# Designing a minibinder against Brucella suis elongation factor P

The target is elongation factor P from Brucella suis biovar 1, a protein that helps ribosomes translate runs of proline.

Target sequence: MKINGNEIRPGNVIEHEGGLWVAVKTNAVKPGKGGAYNQVELKNLINGTKLNERFRAAETVERVRLEQKDFSFLYEQGEALIFMDTETYEQLELQKDFVGDRAAFLQDGMMVTVELYEEKPIGIRLPDQVTLAITEADPVVKGQTAASSYKPAVLENGIRILVPPFIASGERVIVDTNELTYISRA

Starting binder, a helical design of 92 residues: MTRKEAFQSAYRAGRREKEAVVEENPDADEAELKAAVRRYAEEAFPEVARELGGESEEVLELIRIGFVAGLTGAVMKYLSRRRRELRRRAAR

Computed backbone of the complex, before any changes:
């Protein structure tokens, strides 16, 4: 979709210089001489690199809407993670490196959202919260509160997180899959 | 039944039907097994939906998706193991 440079707003995704970028901040400038322009801070969707660009107010920019499709996680095979498109039942293979450290939270049958550009996967969103059991944690210390220092614990998927001191081994907890942090008891 | 419960119950039900597909298609390749999974799921769905108590169109759709996912995952895992076993025998 074509838009003008002055129409770029925070949250817009654009194709620019062979990459996909999300606008983080914009600042419209109207100098005393010369044409108006939009000063845009961009973040690359693939590698997170930041770039500051100027767009003439009337120049044409390609705004991109990413396709989002729901998939069900089927299984892991080596470094590959296999998903099924919930509409077409076609399988999609993603590498563990593509998913990153959050791959450890995948569970059989888990519903995820894959973001695509021109039918190519460029991002994946897991559920914001997942319930997992604690396999290792220091013993509970009597009298400690949520304001006390958090202690290290190991989840059943091997991920290390910090939990309140009242959390014991064997408990199930809710974890934020984006921040890799404890939310609450299950 | 909640949406999550409908999907998960159907997923488990689909996983349990692996033998029905693989035993009827003993020499099928990957594409043939995928097609067989889809045919079997379509034929089995009315009974699965009835057994799980799907009442609304929304719940029925989740049951369908969950069943196909569970069956597909089980069948593809079987294929992966079979391929590994054949390679092991060929390397003797």
């Amino acid at each position: 979709m074509k838009i003008n440079g002055n129409e770029i707003r925070p949250g817009n995704v654009i194709e620019h210089e062979g990459g996909l970028w999300v606008a983080v901040k914009t600042n419209a400038v109207k100098p005393g001489k010369g044409g108006a322009y939009n000063q845009v801070e961009l973040k690359n969707l693939i590698n997170g690199t930041k770039l500051n660009e100027r767009f003439r107010a009337a120049e044409t920019v390609e705004r991109v809407r990413l396709e989002q499709k729901d998939f069900s996680f089927l299984y892991e095979q080596g470094e590959a993670l296999i998903f099924m498109d919930t509409e077409t039942y076609e399988q999609l293979e993603l590498q563990k490196d593509f998913v990153g450290d959050r791959a450890a939270f995948l569970q059989d049958g888990m519903m995820v959202t894959v973001e695509l550009y021109e039918e190519k996967p460029i991002g994946i969103r897991l559920p914001d919260q997942v319930t997992l059991a604690i396999t290792e944690a220091d013993p509970v210390v009597k009298g400690q509160t949520a304001a006390s220092s958090y202690k290290p614990a190991v989840l059943e998927n091997g991920i290390r997180i910090l939990v309140p001191p009242f959390i014991a081994s064997g408990e199930r907890v809710i974890v934020d899959t984006n921040e890799l942090t404890y939310i609450s008891r299950a | 039944m909640t949406r999550k419960e409908a999907f998960q119950s159907a997923y488990r039900a689909g996983r349990r039907e692996k033998e029905a597909v693989v035993e009827e298609n003993p020499d099928a390749d990957e594409a043939e097994l995928k097609a067989a999974v889809r045919r079997y799921a379509e034929e089995a769905f009315p009974e699965v939906a009835r057994e799980l108590g799907g009442e609304s169109e929304e719940v029925l759709e989740l049951i369908r998706i969950g069943f196909v996912a569970g069956l597909t995952g089980a069948v593809m895992k079987y294929l992966s193991r079979r391929r590994r076993e054949l390679r092991r025998r060929a390397a003797r």

The site is mostly strand, covering target residues S72 to Q77, M84, Y89, Q91 and G109 to M111, with T86, T88, Q107, D108 and P127 in loops. Binder helix 1 starts out facing the target's D108–M111 stretch, while helix 3 lies across its L74, Y75, M84 and Y89.

All structures and effects here are computed, by comparing predicted interfaces, rather than measured. Each round mutates the working design, meaning the best binder so far.

## Helices 1 and 3 on the target's strands

We begin with F7→M in helix 1, where the phenylalanine rests against target G109 and M111. The variant shows greatly reduced predicted binding, and no reliable bound structure emerges. In this setting, a flexible methionine may be a poor substitute for a rigid ring.

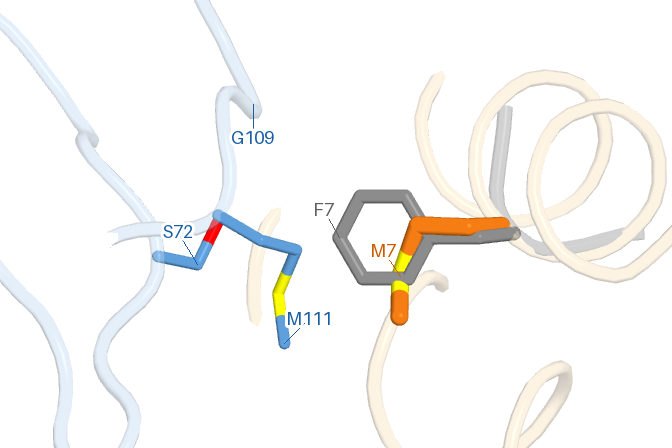
F7→M laid onto the earlier design's pose near target S72, G109 and M111, with the old side chain gray, the new one orange and target residues blue. These views use one predicted model apiece and draw its polar contacts as dashes; the text goes by what most predictions agree on, which may be fewer bonds.

Round 2 is T72→S, at a helix 3 threonine that touches target L74. Given this mutation, the binder is predicted to bind far worse, and its placement becomes uncertain. Serine keeps the hydroxyl and drops the methyl, which suggests that this bit of nonpolar surface matters beside the leucine.

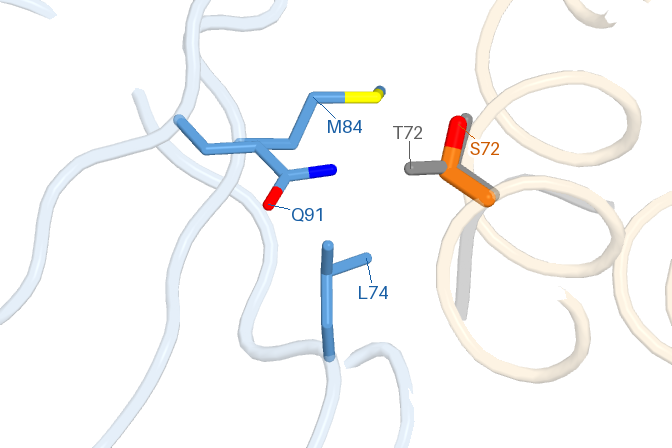
Binder T72→S with target L74, M84 and Q91.

Round 3 combines F7→M + R64→V, replacing the ring on target G109 and M111 and a helix 3 arginine that grazes target Y89. The predicted affinity trails the working design's by a wide margin, with no convincing complex. F7→M is enough for that on its own, so we learn only that valine does not rescue it.

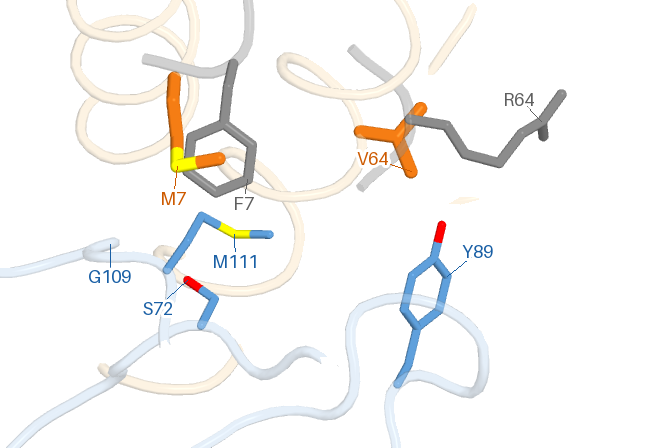
F7→M + R64→V with target S72, Y89, G109 and M111.

Round 4 makes G73→A + K77→R in helix 3. The glycine hardly reaches target L74 and Y75, while the lysine lies on Y75 and forms a salt bridge with target D108. This variant shows improved binding in the prediction and becomes the working design.

Binder A73 now sits against target L74, and binder R77 keeps both lysine contacts while adding a hydrogen bond to the L74 backbone. Alanine plausibly fills a gap and steadies the helix, and arginine offers more hydrogen bond donors, but their contributions cannot be separated.

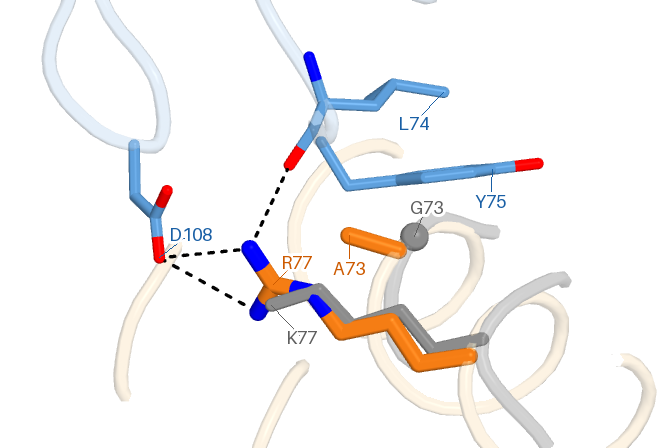
G73→A + K77→R with target L74, Y75 and D108.

Next comes V48→I + S80→R. The helix 2 valine has no lasting target contact, and the helix 3 serine hydrogen bonds to target Q77. With these mutations, the binder is expected to bind about as well as before, so neither is kept. I48 stays out of the interface. R80 lies against target Y75 and Q77, but the hydrogen bond goes and binder R77 loses its Y75 contact, so the gains and losses may cancel.

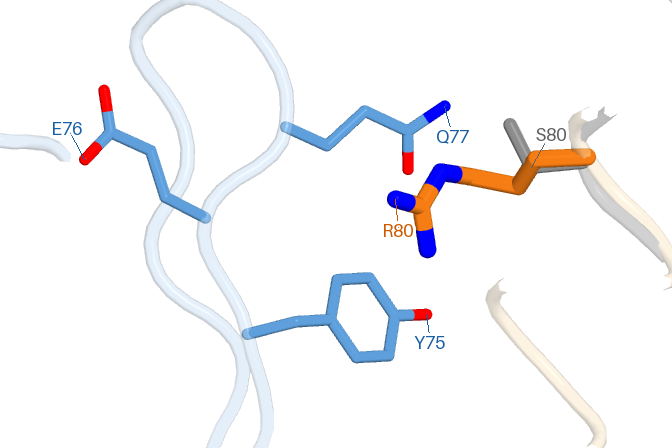
S80→R with target Y75, E76 and Q77.

Round 6 is K34→S + M76→D. The helix 2 lysine just brushes target Q91, and the helix 3 methionine leans on target Y75. The expected affinity falls far short of the working design's, and the binder has no dependable placement. I suspect the aspartate, which puts a charge where a greasy side chain met an aromatic ring, though it is not tested alone.

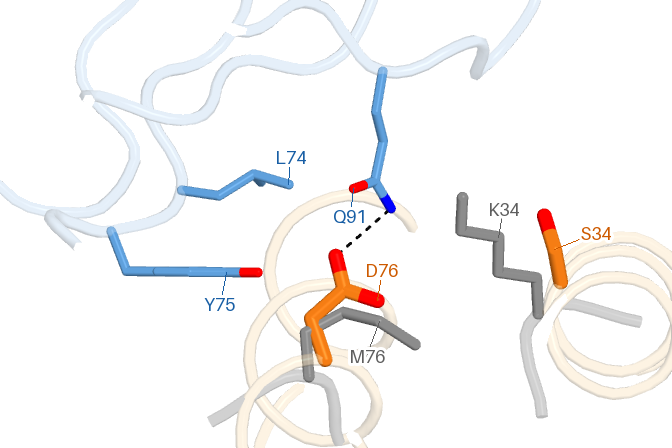
K34→S + M76→D with target L74, Y75 and Q91.

## Around target M84, Y89 and D108

Round 7 tries A69→K, at a helix 3 alanine nestled against target M84. The variant shows sharply reduced predicted binding and yields no trustworthy complex. A long, charged side chain probably has neither room nor enough water at this close hydrophobic contact.

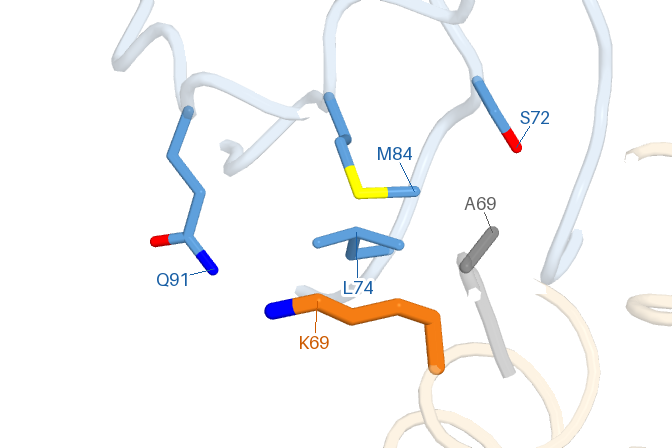
A69→K with target S72, L74, M84 and Q91.

Round 8 pairs Y11→R + R64→L. The helix 1 tyrosine covers target D108 and G109 and hydrogen bonds to the backbone of target L74, while the arginine only skims target Y89. Given both, the binder is expected to bind much worse, and no clear binding mode is found. Arginine might seem a natural partner for D108, but position 11 may need nonpolar bulk instead. The leucine could also contribute.

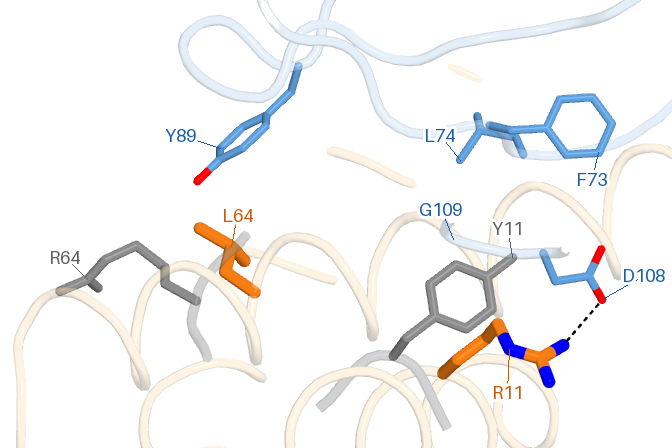
Y11→R + R64→L with target F73, L74, Y89, D108 and G109.

In round 9, A69→M + R77→L replaces the alanine on target M84 and the arginine that engages target L74, Y75 and D108. The modelled affinity lags far behind the working design's, with no settled position on the target. Methionine may crowd M84, and leucine can make neither of the arginine's polar bonds. Either could account for the drop.

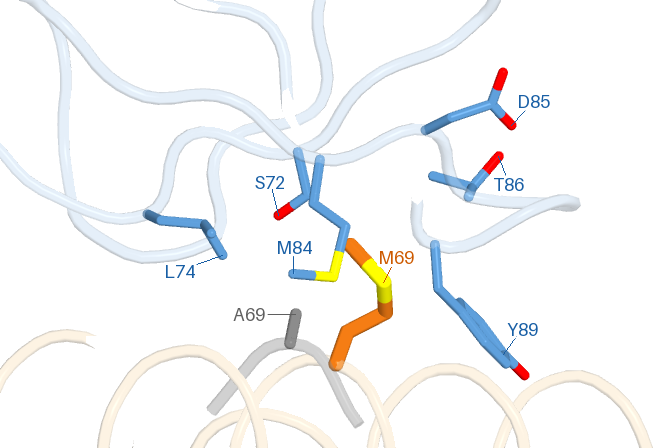
A69→M with target S72, L74, M84, T86 and Y89.

Round 10 is Q8→S + R38→H. The helix 1 glutamine lightly touches target D108, G109 and M110, and the helix 2 arginine rests on target Y89. The variant shows reduced predicted binding and is set aside. S8 makes no steady contact, while H38 still meets Y89. Shorter side chains may reach these surfaces less well, but the contacts do not identify the cause.

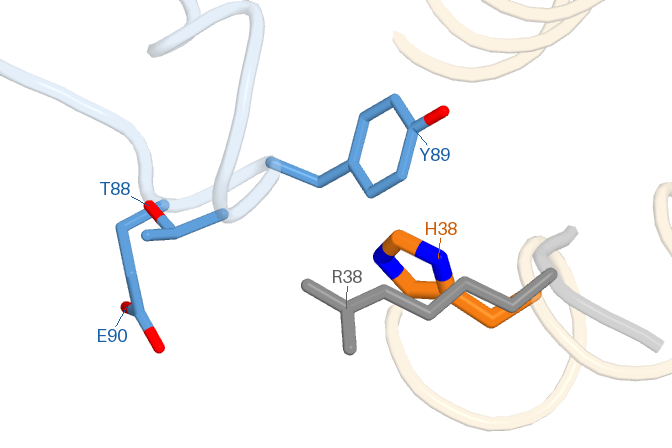
R38→H with target T88, Y89 and E90.

Round 11 makes Y11→F, removing the hydroxyl from the ring that covers target D108 and G109 and bonds to the target's L74 backbone. With this mutation, the binder is predicted to bind better, and the phenylalanine is carried forward.

F11 keeps the D108 and G109 contacts, and binder F7 gains one with target S72. Binder positions 11 and 77 both lose their hydrogen bonds to L74. Perhaps the hydroxyl costs more to strip of water than its bond repays, or the ring seats better without it.

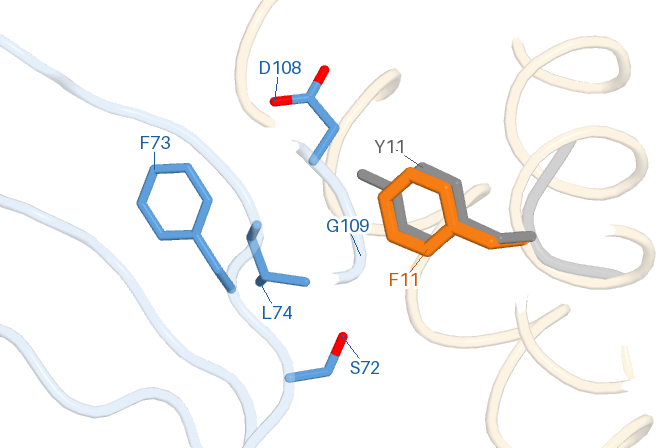
Y11→F with target S72, F73, L74, D108 and G109.

Round 12 is F7→W + I65→V. The phenylalanine touches target S72, G109 and M111, and the helix 3 isoleucine touches target T86 and Y89. The predicted affinity trails that of the working design, so both are dropped. W7 retains S72 and M111 and hydrogen bonds to the G109 backbone, while V65 keeps the isoleucine's partners. These contacts do not explain the decline, though a bulkier ring or a smaller aliphatic group could fit less snugly.

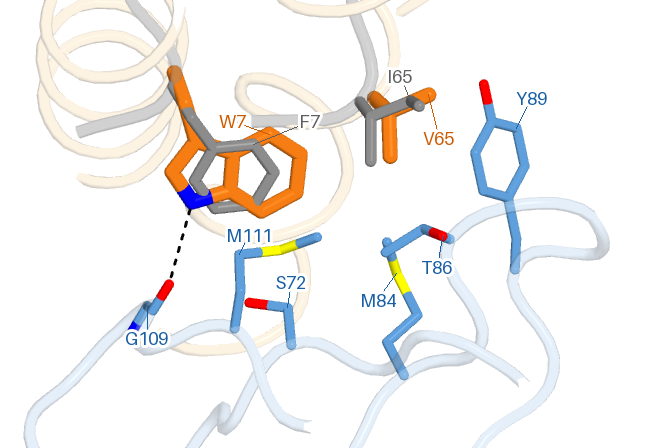
F7→W + I65→V with target S72, M84, T86, Y89, G109 and M111.

Round 13 brings R38→P + A69→D, at the residues resting on target Y89 and M84, respectively. The variant shows greatly reduced binding in the prediction and cannot be placed with confidence. There are two plausible causes: proline can disrupt helix 2, and aspartate presses a charge against a hydrophobic side chain.

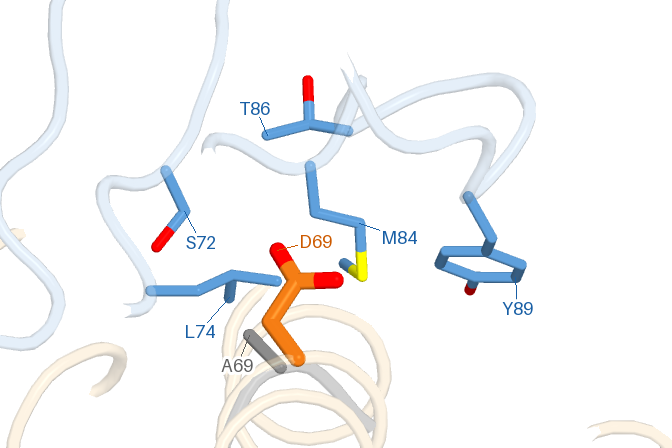
A69→D laid onto the earlier design's pose, with target S72, L74, M84, T86 and Y89.

Round 14 is F11→M + A69→V, changing the ring over target D108 and G109 and the alanine on target M84. Given this pair, the binder is expected to bind much as before, and the working design stands.

M11 keeps the ring's partners, while V69 meets target L74 instead of M84. Binder K34 picks up target Q91, binder T72 picks up M84, and binder R77 regains its L74 hydrogen bond, but binder F7 loses target S72. The interface seems able to adjust to modest nonpolar swaps, at least in this combination.

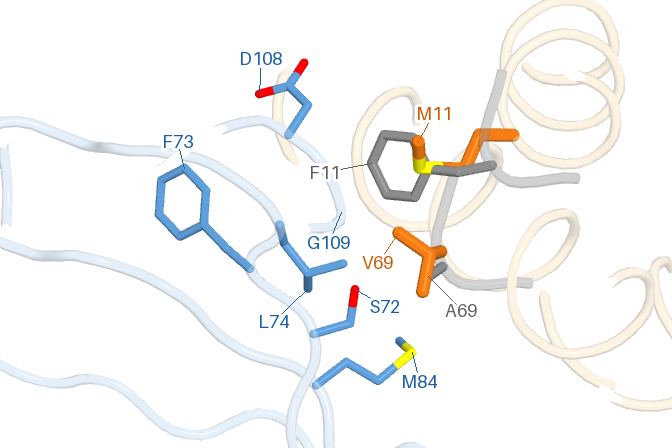
F11→M + A69→V with target S72, F73, L74, M84, D108 and G109.

Round 15 tests F11→G + V68→Q. The phenylalanine covers target D108 and G109, and the helix 3 valine sits against target M84 and Y89. The computed affinity is far below the working design's, with no credible bound arrangement. Glycine removes the side chain and can loosen a helix, while glutamine brings a polar group to a hydrophobic patch, so both may hurt.

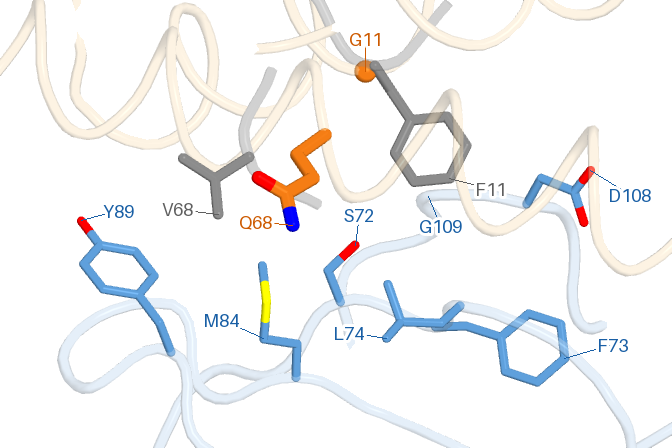
F11→G + V68→Q with target L74, M84, Y89, D108 and G109.

## Target M111 and the flanks of the site

Round 16 makes K4→Q + F7→S in helix 1. The lysine has no persistent target contact, and the phenylalanine touches target S72, G109 and M111. The variant shows improved predicted binding and becomes the working design.

Q4 hydrogen bonds to the backbone of target M111 and lies against M111 and P127, while S7 keeps only the M111 contact. Binder Q8 gains a hydrogen bond to target Q107 and contacts with G109 and M110. A small residue at 7 may let the helix settle closer and bring both glutamines into play, which methionine or tryptophan would not allow. Neither mutation is isolated, so the credit goes to the pair.

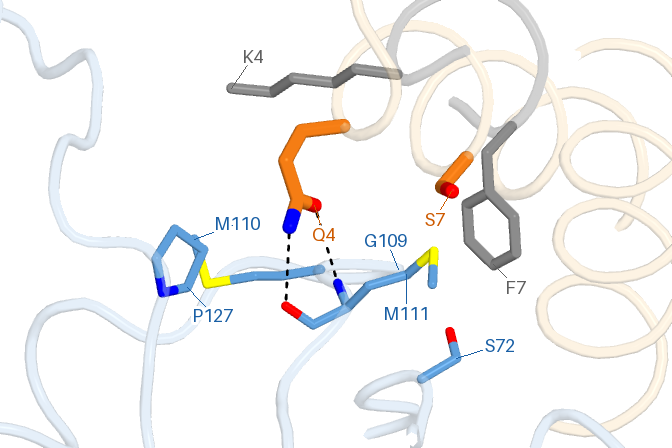
K4→Q + F7→S with target S72, G109, M110, M111 and P127.

Round 17 is A69→E + R77→A. The alanine sits on target M84, and the arginine at this point rests on target Y75. With these mutations, the binder is predicted to bind far worse, and its position is no longer well defined. Glutamate fits the pattern of poorly tolerated charges at 69, although losing the arginine's contact may matter too.

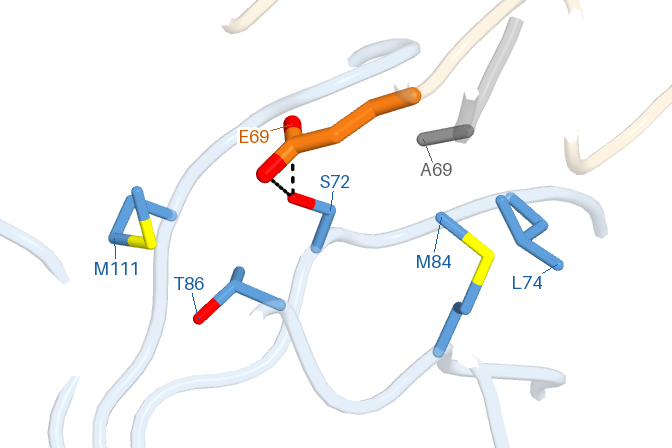
A69→E with target S72, L74, M84, T86 and M111.

Round 18 tries K34→L, at the helix 2 lysine that grazes target Q91. The predicted affinity roughly equals that of the working design, which stays as it is. Leucine also makes only glancing contact with Q91, and binder R77 loses its Y75 contact. Position 34 is probably too peripheral for added hydrophobicity to help.

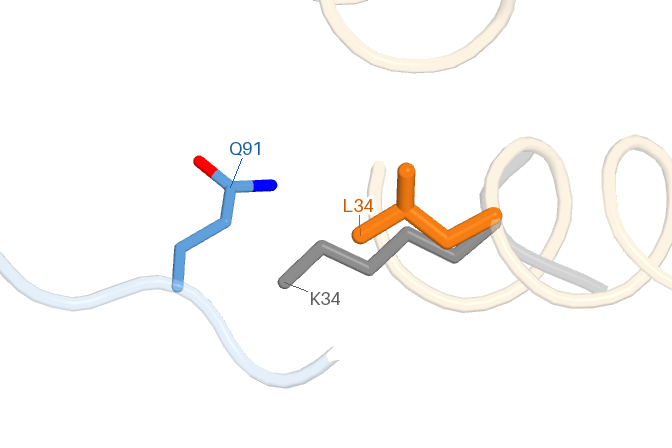
K34→L with target Q91.

## The interface as a whole

The best design is the one from round 16, carrying K4→Q + F7→S + Y11→F + G73→A + K77→R. It is predicted to bind far better than the starting design, with a confidently modelled interface.

Final sequence: MTRQEASQSAFRAGRREKEAVVEENPDADEAELKAAVRRYAEEAFPEVARELGGESEEVLELIRIGFVAGLTAAVMRYLSRRRRELRRRAAR

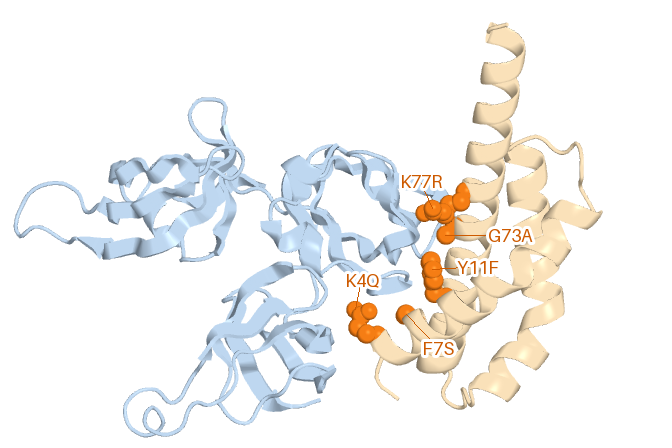
The final complex, with the target pale blue, the binder pale orange and side chains that differ from the start as orange spheres.

The predictions favor a close, nonpolar fit along helix 3: binder I65 on target T86, V68 on M84 and Y89, A69 on M84, A73 on L74, and M76 and R77 on Y75. Keep binder position 69 small and uncharged, and keep threonine over serine at 72. At the margins, binder R38 rests on target Y89, and binder S80 hydrogen bonds to target Q77.

On helix 1, they favor a hydrophobic residue at 11, with phenylalanine covering target L74, D108 and G109. Polar partners surround it: binder Q4 bonds to the target's M111 backbone, Q8 to Q107 and the D108 backbone, and R15 forms a salt bridge with D108. Serine at 7 is supported only alongside Q4.

Avoid lysine at binder 69 and, with the original K4, methionine at 7. On the weaker evidence of paired mutations, also avoid acids at 69 or 76, glutamine at 68, arginine or glycine at 11, proline in helix 2, and trading R77 for a nonpolar residue.